The target is a DUF3263 domain-containing protein from Gordonia, or possibly one domain of it: MAERVDWSRERGAMLAFAMHWAPYGGGDPEDIWITFGISARTYFLRLQALLNQALPAGVDDDTWRRLQQLCADRLTTDPEVA

The starting binder is an antibody Fv with a heavy and a light chain: VH: QVQLQESGPGLVKPSETLSLTCTVSGGSISSSVSGWGWIRQPPGKGLEWIGSIDSDGSARYNPSLKSRVTISVDTSKNQFSLKMNSMTAADTAVYYCARHGVELSPSGRPFSGFFLAYWGQGTLVTVSS VL: QSALTQPPSVSGAPGQRVAISCTGSSANIGAGYRVHWYQQLPRTAPKLLIYGNSNRPSGVPDRFSGSQSGTSASLVITGLQPEDEADYFCQSYDRSLRLPVFGTGTKVTVL

The site is mostly helical, spanning target residues from R9 to H20 and from P29 to R46, with a loop at G37, I38 and S39. It mixes hydrophobic side chains, such as M14, W33, I34 and F36, with acidic E10 and E30 and basic R41 and R46.

Binder residues are marked heavy or light and numbered sequentially along each chain, not by an antibody scheme. Each round alters the running best, initially the starting binder. All structures and outcomes here are model predictions, and experiments might show something different.

How would you classify heavy D54E+G101K: predicted to enhance affinity, reduce it, or be neutral?

Predicted to reduce it, by a lot. Heavy D54, in CDR-H2, lies against target I38 and T42 and hydrogen-bonds to S39 and T42, while heavy G101, in CDR-H3, only grazes target T35. The variant cannot be placed reliably on the target. Either longer side chain might crowd the interface, but their effects cannot be separated here.

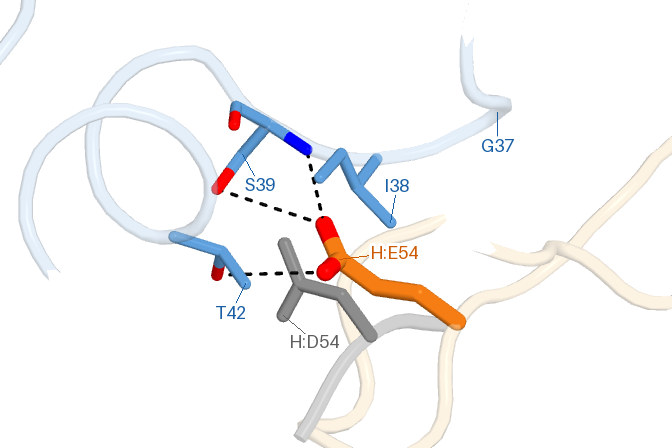
Heavy D54E beside target G37, I38, S39 and T42, with the old side chain gray, the new one orange and target residues blue. Only one of the repeated predictions is pictured each time, with dashes for its possible hydrogen bonds; only those that persist from model to model count as bonds in the text.

Does heavy R99G + light Y93S improve predicted binding?

No, it makes predicted binding far worse. Heavy R99, in CDR-H3, forms a salt bridge with target E10. Light Y93, in CDR-L3, hydrogen-bonds to target E30 and rests on W33 and I34. The variant yields no dependable structure of the complex, but glycine has no charge and serine no ring, so either loss could be responsible.

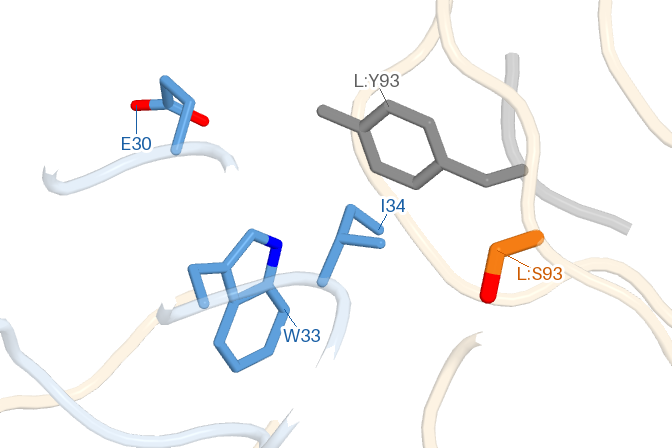
Light Y93S with target E30, W33 and I34.

Weaker or stronger in the model: the binder with heavy G108E?

Stronger, and it becomes the running best. This CDR-H3 position only brushes target H20, whether as glycine or glutamate, so the contacts do not explain the gain.

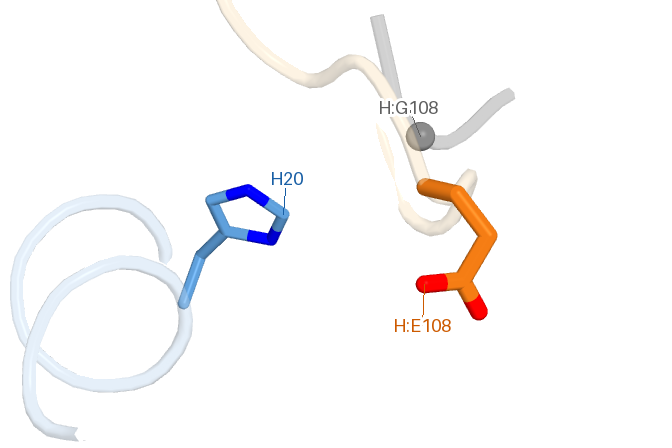
Heavy G108E near target H20.

A colleague expects heavy R60V to bind more poorly than the running best. Does the prediction agree?

Yes, it does. Heavy R60, in CDR-H2, forms a salt bridge with target E30 and leans on W33. Valine keeps the W33 contact but cannot pair with the acid, and light Y93 also loses its hydrogen bond to target E30. New contacts from heavy V102 and L104 apparently fail to compensate.

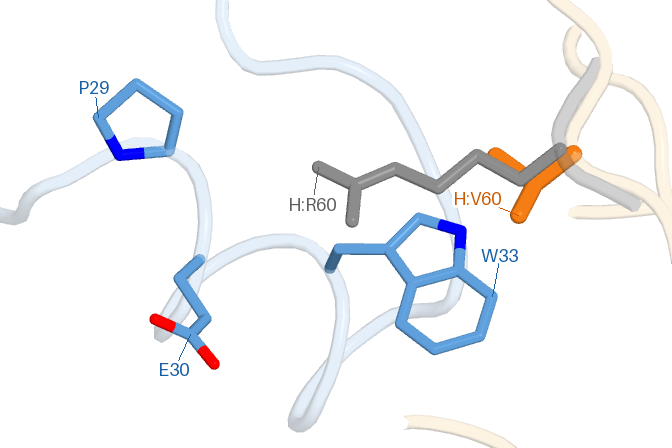
Heavy R60V with target P29, E30 and W33.

What does heavy D56E do to predicted affinity?

Raises it, so the change joins heavy G108E in the running best. In CDR-H2, the aspartate hydrogen-bonds to target T42. Glutamate instead lies along target T42 and L45 and forms a salt bridge with R46. Its extra methylene probably supplies both packing surface and the reach to meet that positive charge.

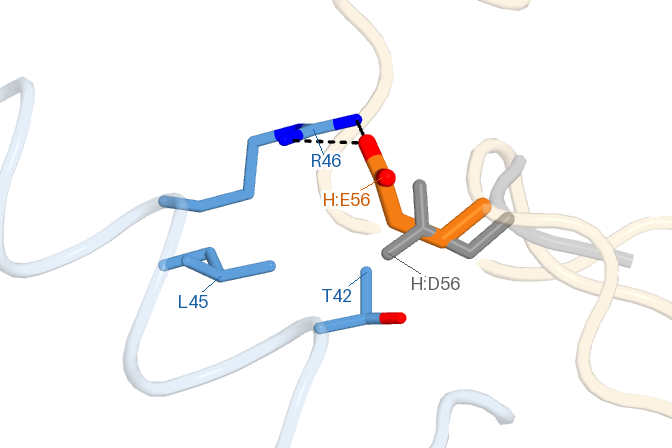
Heavy D56E with target T42, L45 and R46.

Is heavy D54E + light Y33K predicted to be affinity-enhancing, affinity-reducing or neutral?

Strongly affinity-reducing. Heavy E54 retains the hydrogen bonds to target S39 and T42, though nearby heavy E56 loses contact with target L45. In CDR-L1, light Y33 rests against target I34, which lysine hardly reaches. Lost aromatic packing, strain from the longer acid, or both could explain the drop.

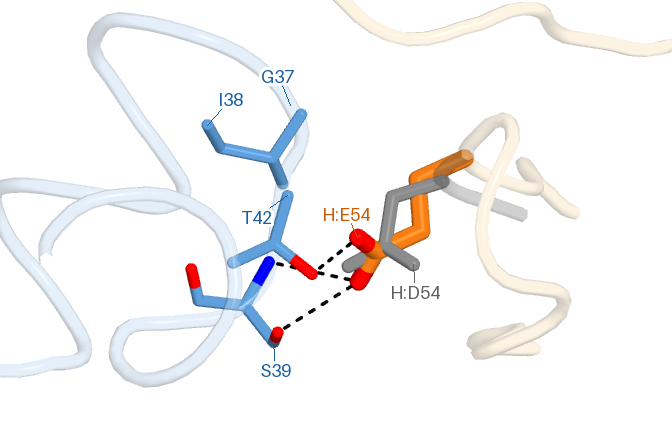
Heavy D54E with target G37, I38, S39 and T42.

Does heavy S55Q+G113R improve binding in the model?

No, modelled binding is much worse. Heavy S55, in CDR-H2, hydrogen-bonds to target R46. With glutamine that bond disappears, as do the contacts of heavy E56 with target R46 and L45. Heavy position 113, in CDR-H3, only skims target I34 and T35 before and after. Disruption around target R46 is a plausible cause, although the new arginine may contribute.

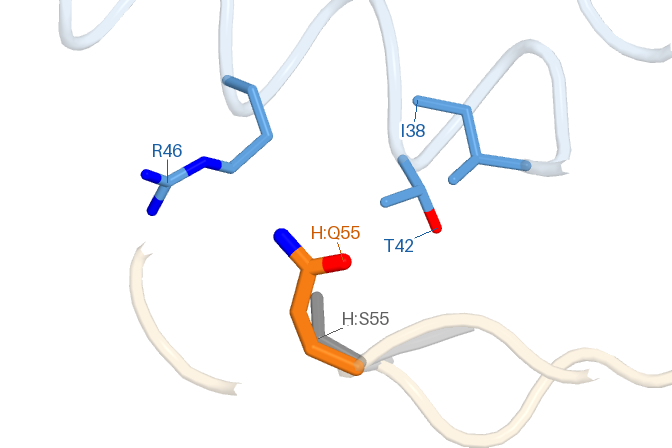
Heavy S55Q with target I38, T42 and R46.

Is predicted binding weaker or stronger with heavy F111H?

Neither, so the running best stands. Heavy F111, in CDR-H3, has only marginal contact with target T35, and histidine finds no lasting partner. There seems to be little here to lose.

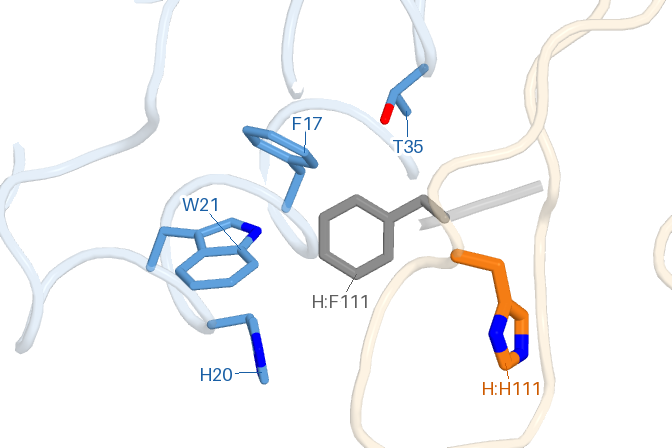
Heavy F111H with target F17, H20, W21 and T35.

My colleague thinks heavy S107Q lowers predicted affinity. Is that true?

No, predicted binding is comparable, and the change is not kept. Neither serine nor glutamine at this CDR-H3 position holds a steady contact with the target, which probably explains the indifference.

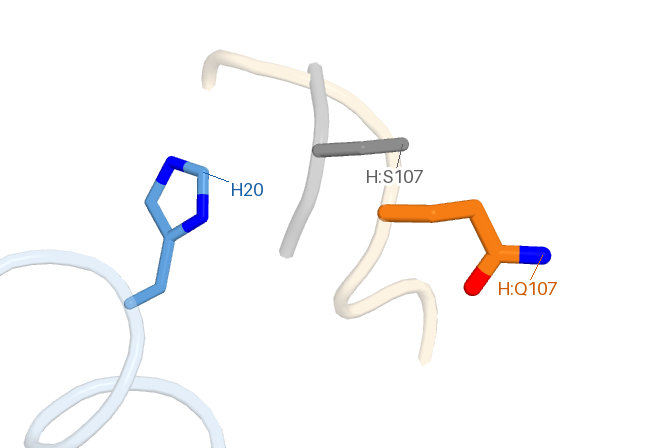
Heavy S107Q with target H20.

What happens to computed affinity with heavy F111A?

Nothing meaningful, and phenylalanine stays. Alanine grazes target T35 just as the larger residue does, suggesting that the ring contributes little in this design.

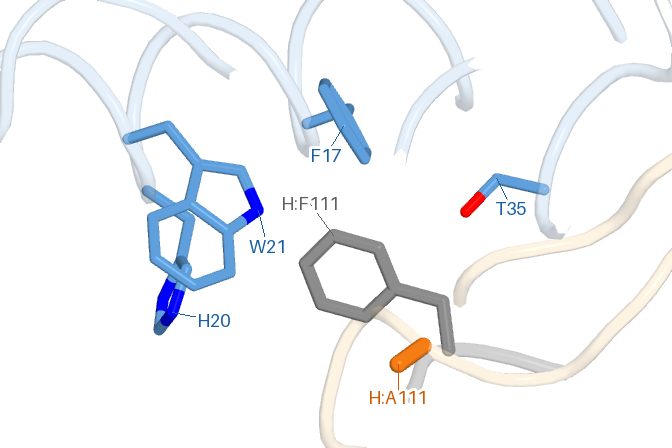
Heavy F111A with target F17, H20, W21 and T35.

Enhancing, reducing or neutral: how would you class the predicted effect of heavy V102L on affinity?

Reducing. Both side chains at this CDR-H3 position sit against target F36, so the contacts offer no explanation. The longer leucine may fit the space less well than the compact, beta-branched valine.

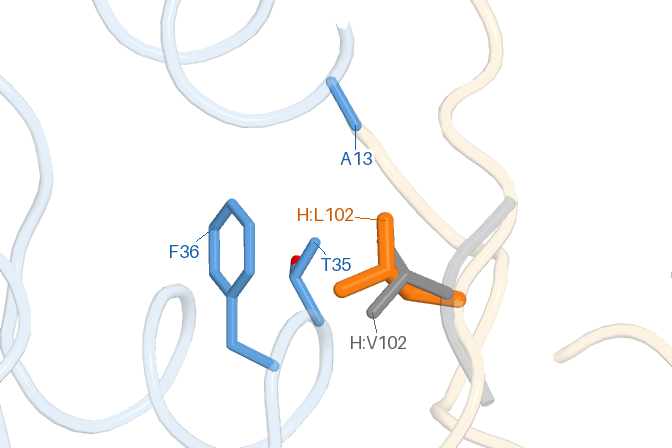
Heavy V102L with target A13, T35 and F36.

Is heavy F111Y+Y118R expected to improve binding?

No, it is roughly neutral and is set aside. Heavy Y111 gains packing against target W21 and D31, while heavy position 118, also in CDR-H3, gives up a faint contact with target M1. Heavy S34 adds a hydrogen bond to target E10. The added contacts may be worth little, or the two changes may offset each other.

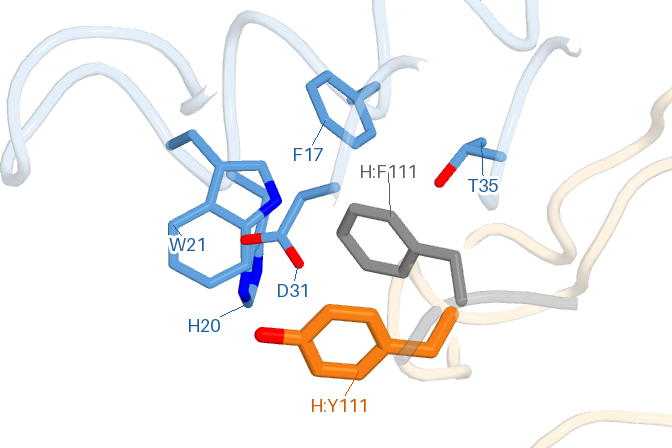
Heavy F111Y with target F17, H20, W21, D31 and T35.

Weaker or stronger, as predicted: the binder with light R98E?

Weaker. Light R98, in CDR-L3, forms a salt bridge with target E30. Glutamate makes no stable contact, and light Y93 loses its packing against target W33. As with heavy R60V, the likely lesson is that target E30 favors positive partners, and an acid may even repel it.

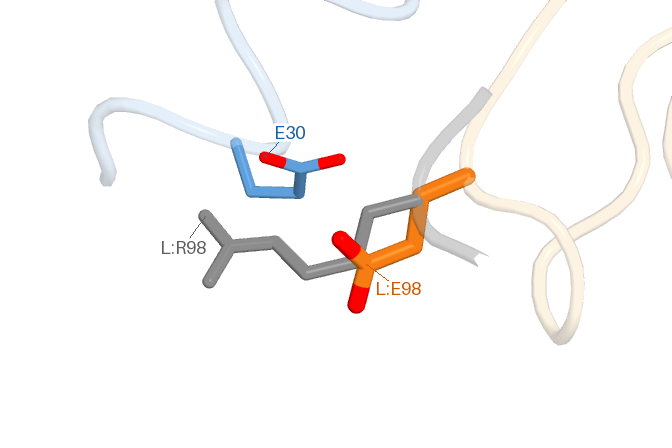
Light R98E with target E30.

A colleague suspects that heavy G35I binds more poorly than the running best. Does the model bear this out?

Yes, predicted binding is poorer. Heavy G35, in CDR-H1, shares a backbone-to-backbone hydrogen bond with target F36. Isoleucine trades this for packing against target W33, I34 and G37, and the binder shifts. Heavy S30 loses its bond to target R46, and heavy V33 leaves target W7 and M14. Glycine probably permits a close approach that a bulky side chain prevents.

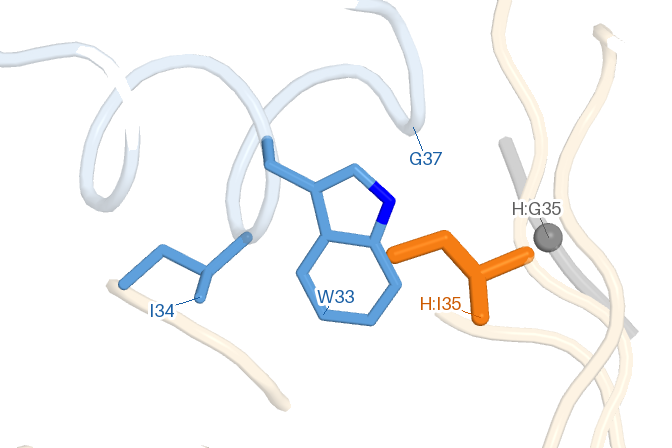
Heavy G35I with target W33, I34 and G37, the old binder laid onto the new pose.

What does heavy D54N do to modelled affinity?

Lowers it sharply. Aspartate accepts hydrogen bonds from target S39, including its backbone, and from T42, whereas the variant has no trustworthy placement. Asparagine is similar in size but removes the charge and swaps an acceptor oxygen for a donor group. This isolated change suggests that the site needs a carboxylate.

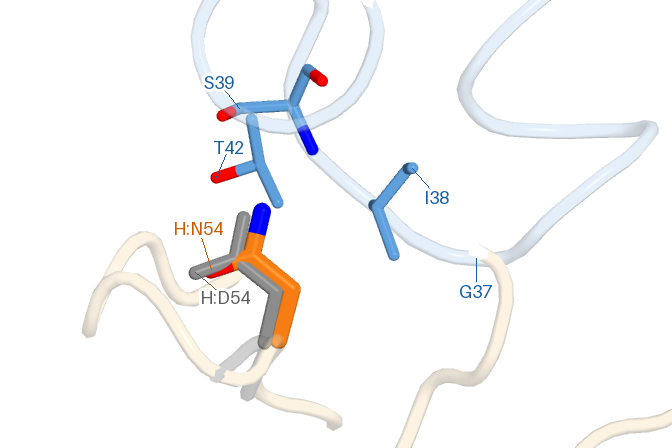
Heavy D54N with target G37, I38, S39 and T42, the variant laid onto the earlier design's pose.

Would you classify heavy V33I+S55G as enhancing, reducing or neutral for predicted affinity?

Enhancing, and both changes enter the running best. In CDR-H1, heavy V33 contacts target W7, E10, M14 and R46. Isoleucine keeps E10 and M14 and exchanges the others for R11 and F36. Heavy G55 gives up serine's hydrogen bond to target R46, but the backbone of heavy S31 gains one, and heavy E56 adds a salt bridge with target R41.

Better hydrophobic filling, a more adaptable CDR-H2, or both may be at work. The serine's bond appears dispensable here, so its loss alone is unlikely to explain the earlier result with heavy S55Q+G113R.

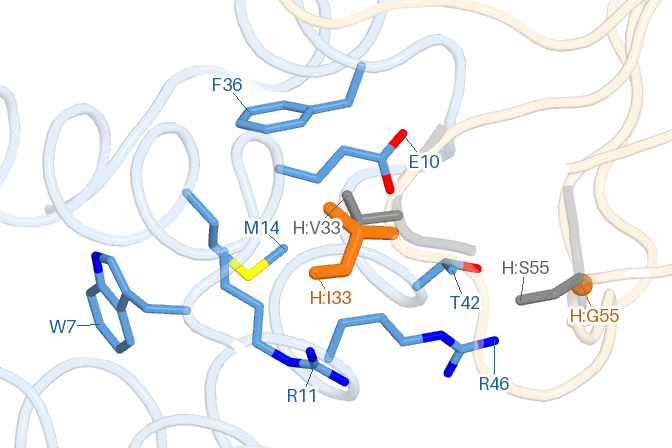
Heavy V33I+S55G with target W7, E10, R11, M14, F36, T42 and R46.

Does heavy G113E+F114L improve computed binding?

No, it is about level, and the running best is unchanged. In CDR-H3, heavy G113 skims target I34 and heavy F114 rests on target W33. Leucine contacts both, and each new residue makes a backbone hydrogen bond with target I34. Meanwhile, heavy H100 loses its packing against target W33 and G37, so gains and losses may cancel.

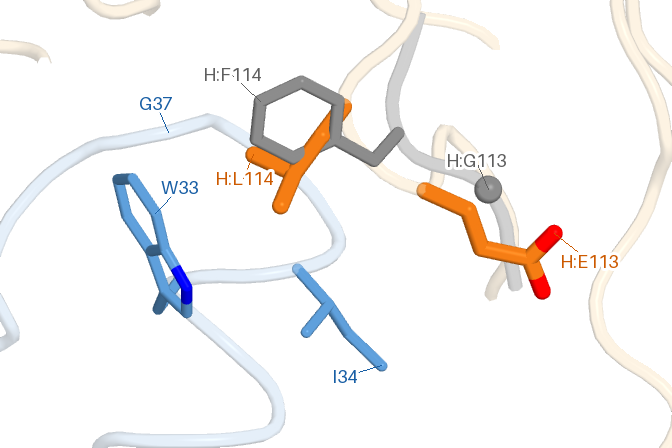
Heavy G113E+F114L with target W33, I34 and G37.

The overall best carries heavy V33I+S55G+D56E+G108E, has a confidently modelled interface, and is predicted to bind far better than the starting binder: VH: QVQLQESGPGLVKPSETLSLTCTVSGGSISSSISGWGWIRQPPGKGLEWIGSIDGEGSARYNPSLKSRVTISVDTSKNQFSLKMNSMTAADTAVYYCARHGVELSPSERPFSGFFLAYWGQGTLVTVSS VL: QSALTQPPSVSGAPGQRVAISCTGSSANIGAGYRVHWYQQLPRTAPKLLIYGNSNRPSGVPDRFSGSQSGTSASLVITGLQPEDEADYFCQSYDRSLRLPVFGTGTKVTVL

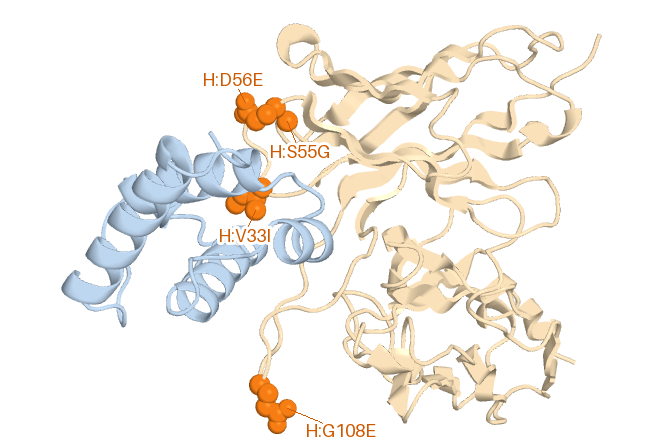
The final complex, with the target pale blue, the binder pale orange and side chains that differ from the start as orange spheres.

For this target, the predictions favor acids of particular lengths in CDR-H2: aspartate at heavy 54 for target S39 and T42, and glutamate at heavy 56 to reach target R41 and R46. They favor arginines at heavy 60 and light 98 around target E30, glycine at heavy 35 and valine at heavy 102 beside target F36. Glutamate at heavy 108 also helps, for no evident reason.

On the less direct evidence of paired changes, they favor isoleucine at heavy 33 together with glycine at heavy 55, arginine at heavy 99 facing target E10, and tyrosines at light 33 and 93 over the hydrophobic patch of target W33 and I34. Heavy 107 and 111 tolerate the substitutions tried. The predictions argue against replacing heavy D54, removing positive charge near target E30, or adding bulk at heavy 35 or 102, even when the change looks conservative.